A histidine on the last helix of profilin from Hexacorallia sits amid the site that this antibody Fv covers, with small polar and hydrophobic residues around it and charged ones further out. All structures here are modelled, so every effect on binding is a prediction, not a measurement.

Target: MSWQSYVDSSLVGSGKVQKAAIFGLDGSQWATSPGFSVSQQEAQEIIKSLKDGSVSGKNIAGTKYMMLRNDKDKKAAYLKMKEKGGFCACLTNKALILGGYNESAGGAGNCNQCVETVAEHLIASGF

Starting design: VH: QVQLVQSGAEVKKPGASVKVSCKASGYTDDYDQMHWVRQAPGQGLEWMGYIVPATGNTKYNEKFRGKATMTSDTSASTAYMELSSLRSDDTAVYYCARLDLAILFLAYWGQGTTVTVSS VL: DIVMTQSPSTLSASVGDRVTITCKASQDIYSNLAWYQQKPGKAPKLLISDASRLQSGVPSRFSGSGSGTEFTLTISSLQPDDFATYFCQQRLRSSLTFGQGTKLEIK

Binder residues carry VH or VL and are numbered sequentially along each chain; unprefixed residues belong to the target. Initially, VH covers H121, A124 and S125, while VL faces K16, Q113 and E116. This Fv is the first working design.

## Design 1

VH L99→N, VH A102→N and VL R93→H give much lower predicted affinity. The model cannot place this variant reliably. In the working design, VH L99 in CDR-H3 rests against H121 and VL R93 in CDR-L3 pairs with E116, so lost hydrophobic cover or lost charge may be responsible.

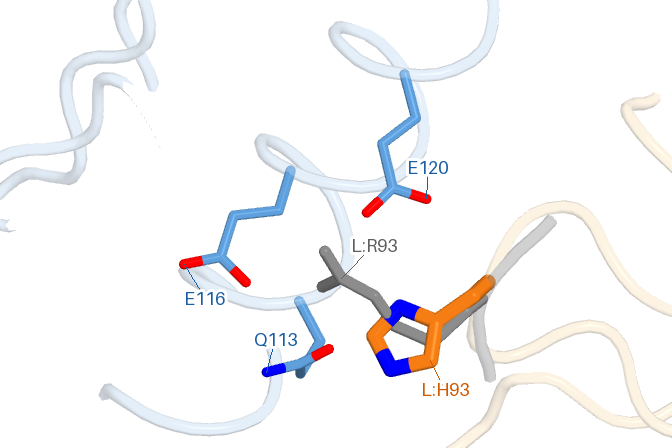
VL R93→H near Q113, E116 and E120, with the old side chain gray, the new one orange and target residues blue. The close-ups each come from a single predicted structure, whose polar contacts are dashed; the text counts only contacts that most of the models share.

## Design 2

With VH L101→D, VH L104→Y and VL R91→S, the modelled interaction gets far weaker. No dependable pose emerges. VH L101 in CDR-H3 normally lies against M1 and Y6, a hydrophobic patch that probably suits a carboxylate poorly.

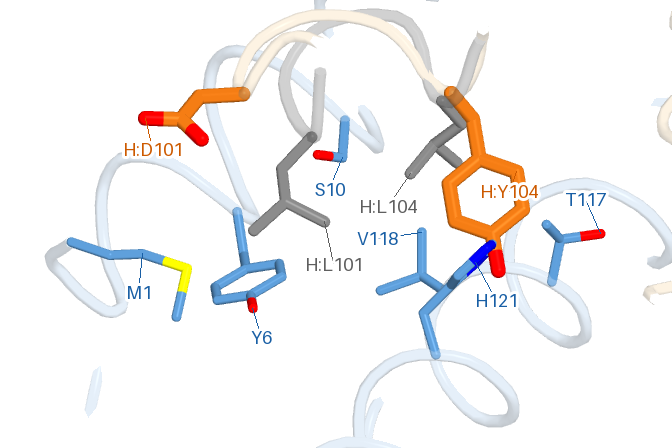
VH L101→D and VH L104→Y, laid onto the earlier pose near M1, Y6 and H121.

## Design 3

Predicted affinity is much lower for VH L104→S, VL R53→T and VL S94→R. The new contacts are uncertain. Both VL positions previously only graze the target, whereas VH L104 in CDR-H3 covers H121, which serine may be too small to do.

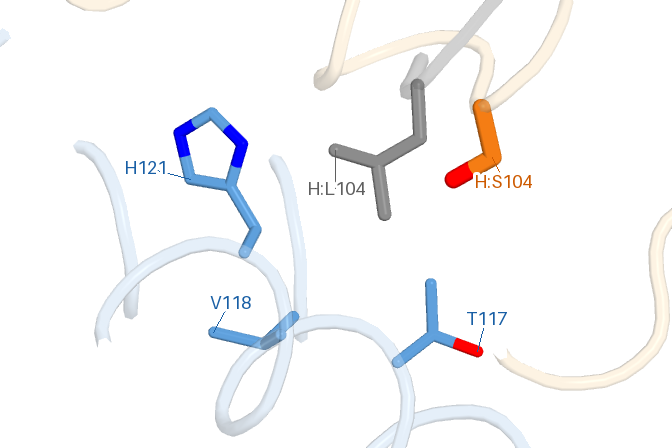
VH L104→S beside T117, V118 and H121.

## Design 4

VH D29→M, VL D50→Q and VL R91→E make the modelled interaction far weaker. The pose is unresolved. Neutral glutamine cannot keep the salt bridge from VL D50 in CDR-L2 to K16, and swapping VL R91 for an acid near that lysine apparently does not compensate.

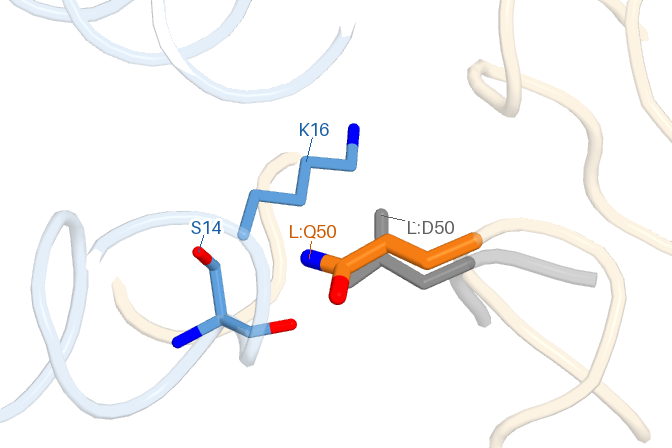
VL D50→Q beside S14 and K16.

## Design 5

VH D29→F, VH Y31→F and VH I103→T leave predicted affinity about the same. In CDR-H1, VH F31 retains the backbone hydrogen bond to S125 and packing against S125 and F127, suggesting the hydroxyl is dispensable. VH F29 finds no lasting partner, VH T103 skims S10, and VL L92 loses Q113. The mutations are not kept.

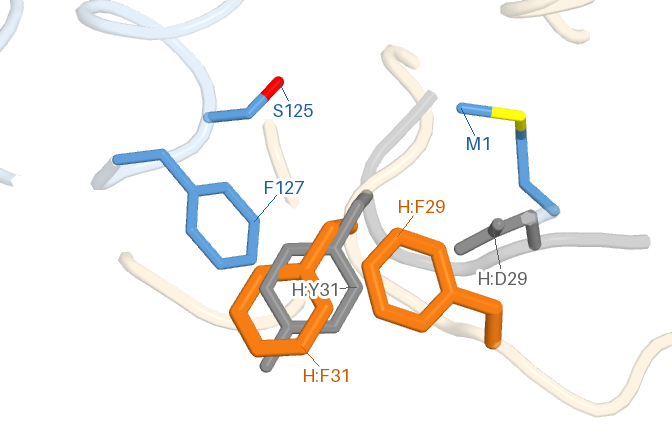
VH Y31→F and VH D29→F with M1, S125 and F127.

## Design 6

The modelled interaction is essentially unchanged by VH Y31→F, VH L104→Y and VL R53→Y. VH F31 now also reaches W3, Y6 and L122. VH Y104 hydrogen-bonds to S10 and spreads across T117, V118 and H121, so a ring fits here. VH L101 loses Y6 and VL Y53 has no stable contact, perhaps offsetting the gains. The working design stays.

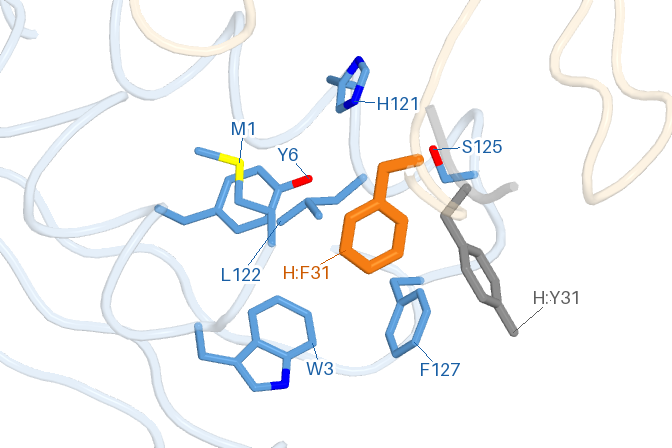
VH Y31→F among W3, Y6, L122, S125 and F127.

## Design 7

After VH N57→M, VL R53→I and VL L92→T, predicted affinity is far lower. The complex has no trustworthy arrangement. Methionine cannot reproduce the hydrogen bond from VH N57 in CDR-H2 to the A124 backbone, and threonine offers Q113 less surface than VL L92; either could matter.

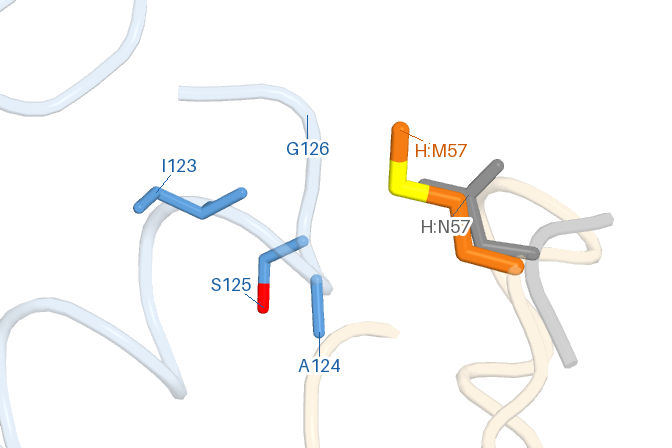
VH N57→M near A124, S125 and G126.

## Design 8

VH D29→M, VH T55→Y and VH L99→R yield a much weaker modelled interaction. Placement is uncertain. Tyrosine may crowd the helix end that VH T55 lightly touches, while arginine brings charge to where VH L99 meets H121.

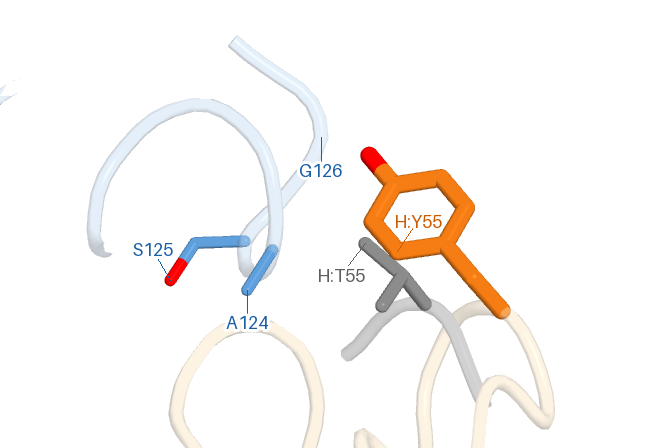
VH T55→Y beside A124, S125 and G126.

## Design 9

Combining VL Y30→M, VL S31→Y and VL R93→K leaves predicted affinity much lower. The model settles on no clear pose. Lysine preserves the charge facing E116, though not arginine's geometry. CDR-L1 loses the ring lying on G109 and Q113 and gains bulk near K16 and N110, possibly a poor trade.

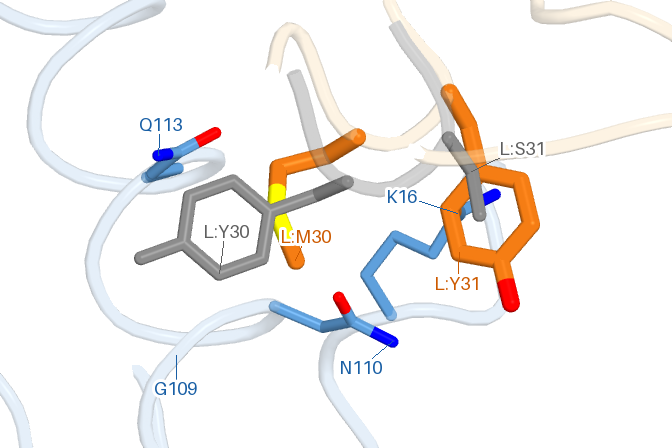
VL Y30→M and VL S31→Y with K16, G109, N110 and Q113.

## Design 10

The modelled interaction gets far weaker with VH V52→E, VH A102→T and VL Y30→F. New contacts cannot be assigned. The least conservative mutation, and a plausible cause, puts an acid where VH V52 in CDR-H2 nestles against A124 and S125.

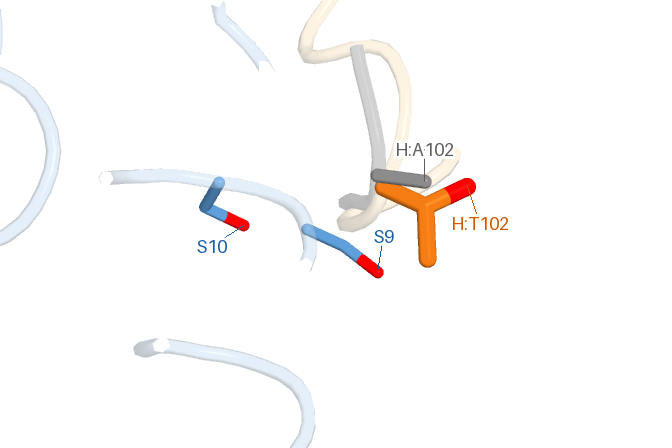
VH A102→T, laid onto the earlier pose beside S9 and S10.

## Design 11

VH T28→S, VH D29→V and VL L92→D give higher predicted affinity. Neither new VH residue holds a target contact, and VL D92 only brushes Q113, where leucine packed. Elsewhere, VL S31 gains a hydrogen bond to N110. The benefit may be indirect, since contacts at the mutated positions do not explain it. This becomes the working design.

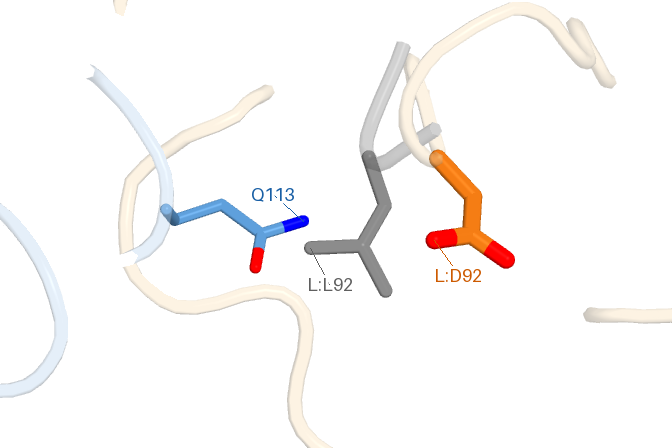
VL L92→D beside Q113.

## Design 12

With VH L101→T, VH A102→T and VL R53→H, predicted affinity is lower. VH T101 keeps leucine's contacts with M1, H121 and S10, and VH T102 sits more firmly on S9. VH K59 gains a salt bridge to E120, and VL N32 a hydrogen bond to Q113. These contacts leave the decline unexplained.

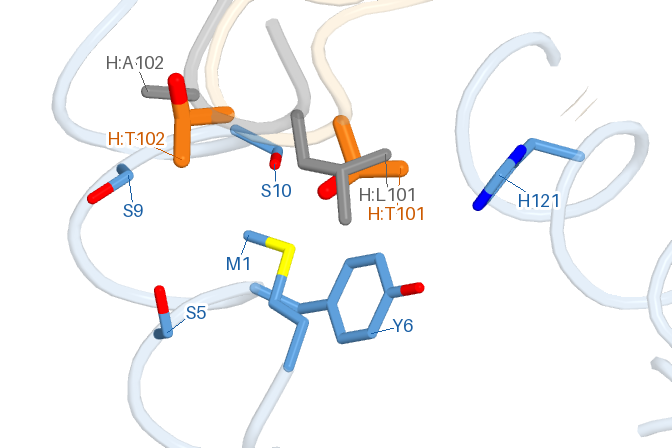
VH L101→T and VH A102→T near M1, S9, S10 and H121.

## Design 13

VL N32→D, VL R91→I and VL S94→I make the modelled interaction much weaker. No reliable complex forms in the model. Beforehand, VL N32 hydrogen-bonds to K16, VL R91 leans on T117 and VL S94 hydrogen-bonds to E120. Isoleucine lacks serine's hydroxyl and may fit this polar face badly.

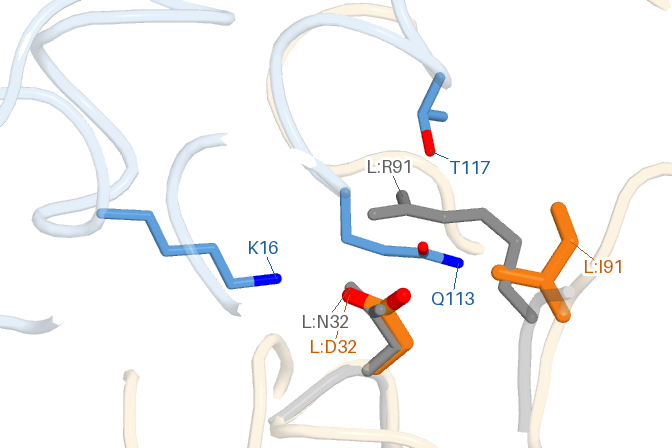
VL N32→D and VL R91→I, laid onto the earlier pose near K16, Q113 and T117.

## Design 14

VH Q33→K, VL R53→K and VL D92→L leave predicted affinity far lower. The binding geometry is unclear. Lysine adds charge where VH Q33 in CDR-H1 skims H121 and A124, but its effect cannot be separated from the other mutations, including leucine's return beside Q113.

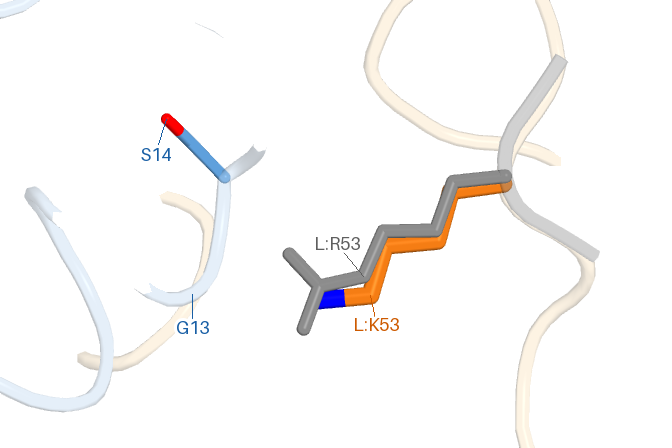
VL R53→K beside G13 and S14.

## Design 15

For VH A102→I, VL S31→H and VL R93→D, the modelled interaction gets much weaker. The pose is again uncertain. Histidine may disrupt hydrogen bonding between VL S31 and N110. Aspartate removes a like-charge pairing with K74, but could be repelled by E116 and E120.

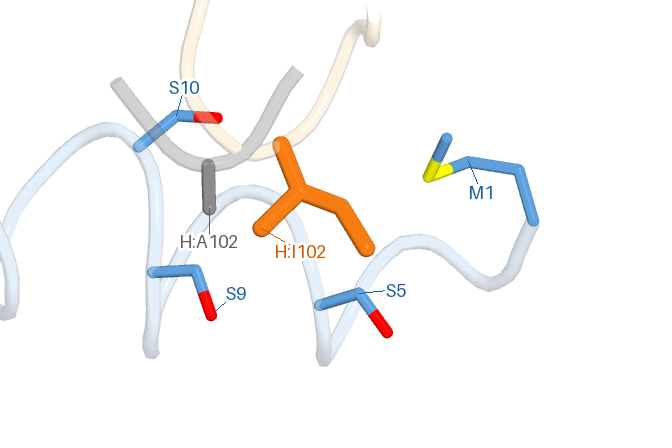
VH A102→I near M1, S5, S9 and S10.

## Design 16

VL N32→Q, VL R93→Q and VL S94→K bring much lower predicted affinity. VL Q32 trades K16 for Q113 and T117, VL Q93 hydrogen-bonds to E116, and VL K94 loses serine's bonds to E120. The VL S31 bond to N110 and VL D50 packing against K16 also disappear. The new contacts seem not to repay these losses.

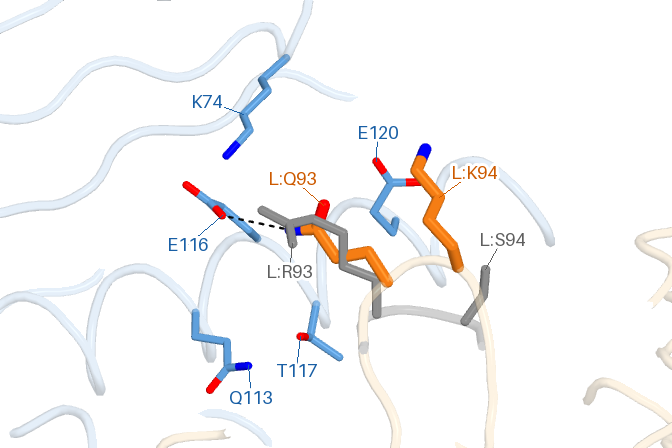
VL R93→Q and VL S94→K with K74, E116 and E120.

## Design 17

With VH Y31→G, VH N57→A and VH L104→F, the modelled interaction gets stronger. VH F104 keeps T117, V118 and H121 and extends to S10. VH G31 gives up S125 and F127 for a backbone hydrogen bond to H121, perhaps making room for VH Q33, which now also bonds to and rests against H121. VH A57 replaces a hydrogen bond to A124 with packing. VL D92 gains a bond to Q113, while VL S94 loses its backbone bond to E120. No mutation can be credited alone, and all are kept.

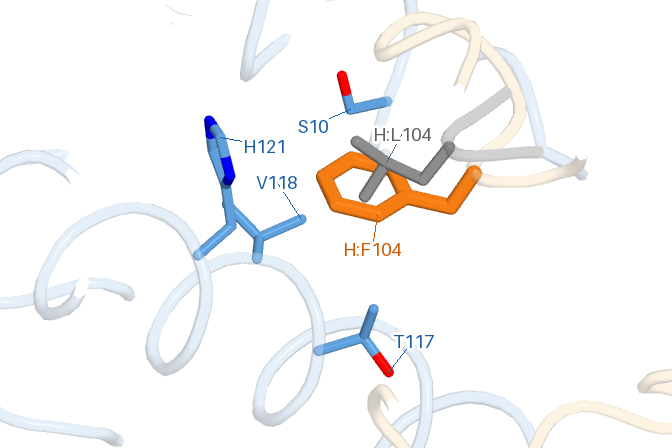
VH L104→F among S10, T117, V118 and H121.

## What the target wants

Design 17 is the best overall, with far higher predicted affinity than the start. It carries VH T28→S, VH D29→V, VH Y31→G, VH N57→A, VH L104→F and VL L92→D.

Final design: VH: QVQLVQSGAEVKKPGASVKVSCKASGYSVDGDQMHWVRQAPGQGLEWMGYIVPATGATKYNEKFRGKATMTSDTSASTAYMELSSLRSDDTAVYYCARLDLAIFFLAYWGQGTTVTVSS VL: DIVMTQSPSTLSASVGDRVTITCKASQDIYSNLAWYQQKPGKAPKLLISDASRLQSGVPSRFSGSGSGTEFTLTISSLQPDDFATYFCQQRDRSSLTFGQGTKLEIK

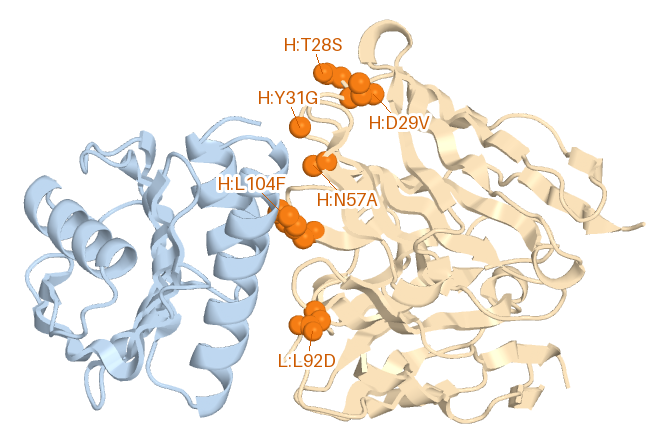
The final complex, with the target pale blue, the binder pale orange and side chains that differ from the start as orange spheres.

Because mutations come in groups, preferences at single positions are inferences. The predictions favor enclosing H121 with large hydrophobic side chains at VH 101 and VH 104, plus hydrogen bonds from VH Q33 and the VH 31 backbone. Small residues, VH V52, VH T55 and VH A57, suit the helix end at A124 and S125.

On the polar side, they favor an acid at VL 50 and a short amide at VL 32 for K16, and serines at VL 31 and VL 94 for N110 and E120. VL Y30 and VL D92 meet Q113, while positive charges at VL 93 and VH 59 pair with E116 and E120.

They disfavor combinations that put charge at VH 33, VH 52, VH 99 or VH 101, shrink VH 104 to serine, or replace VL R91 or VL R93, even though both arginines lie near target lysines.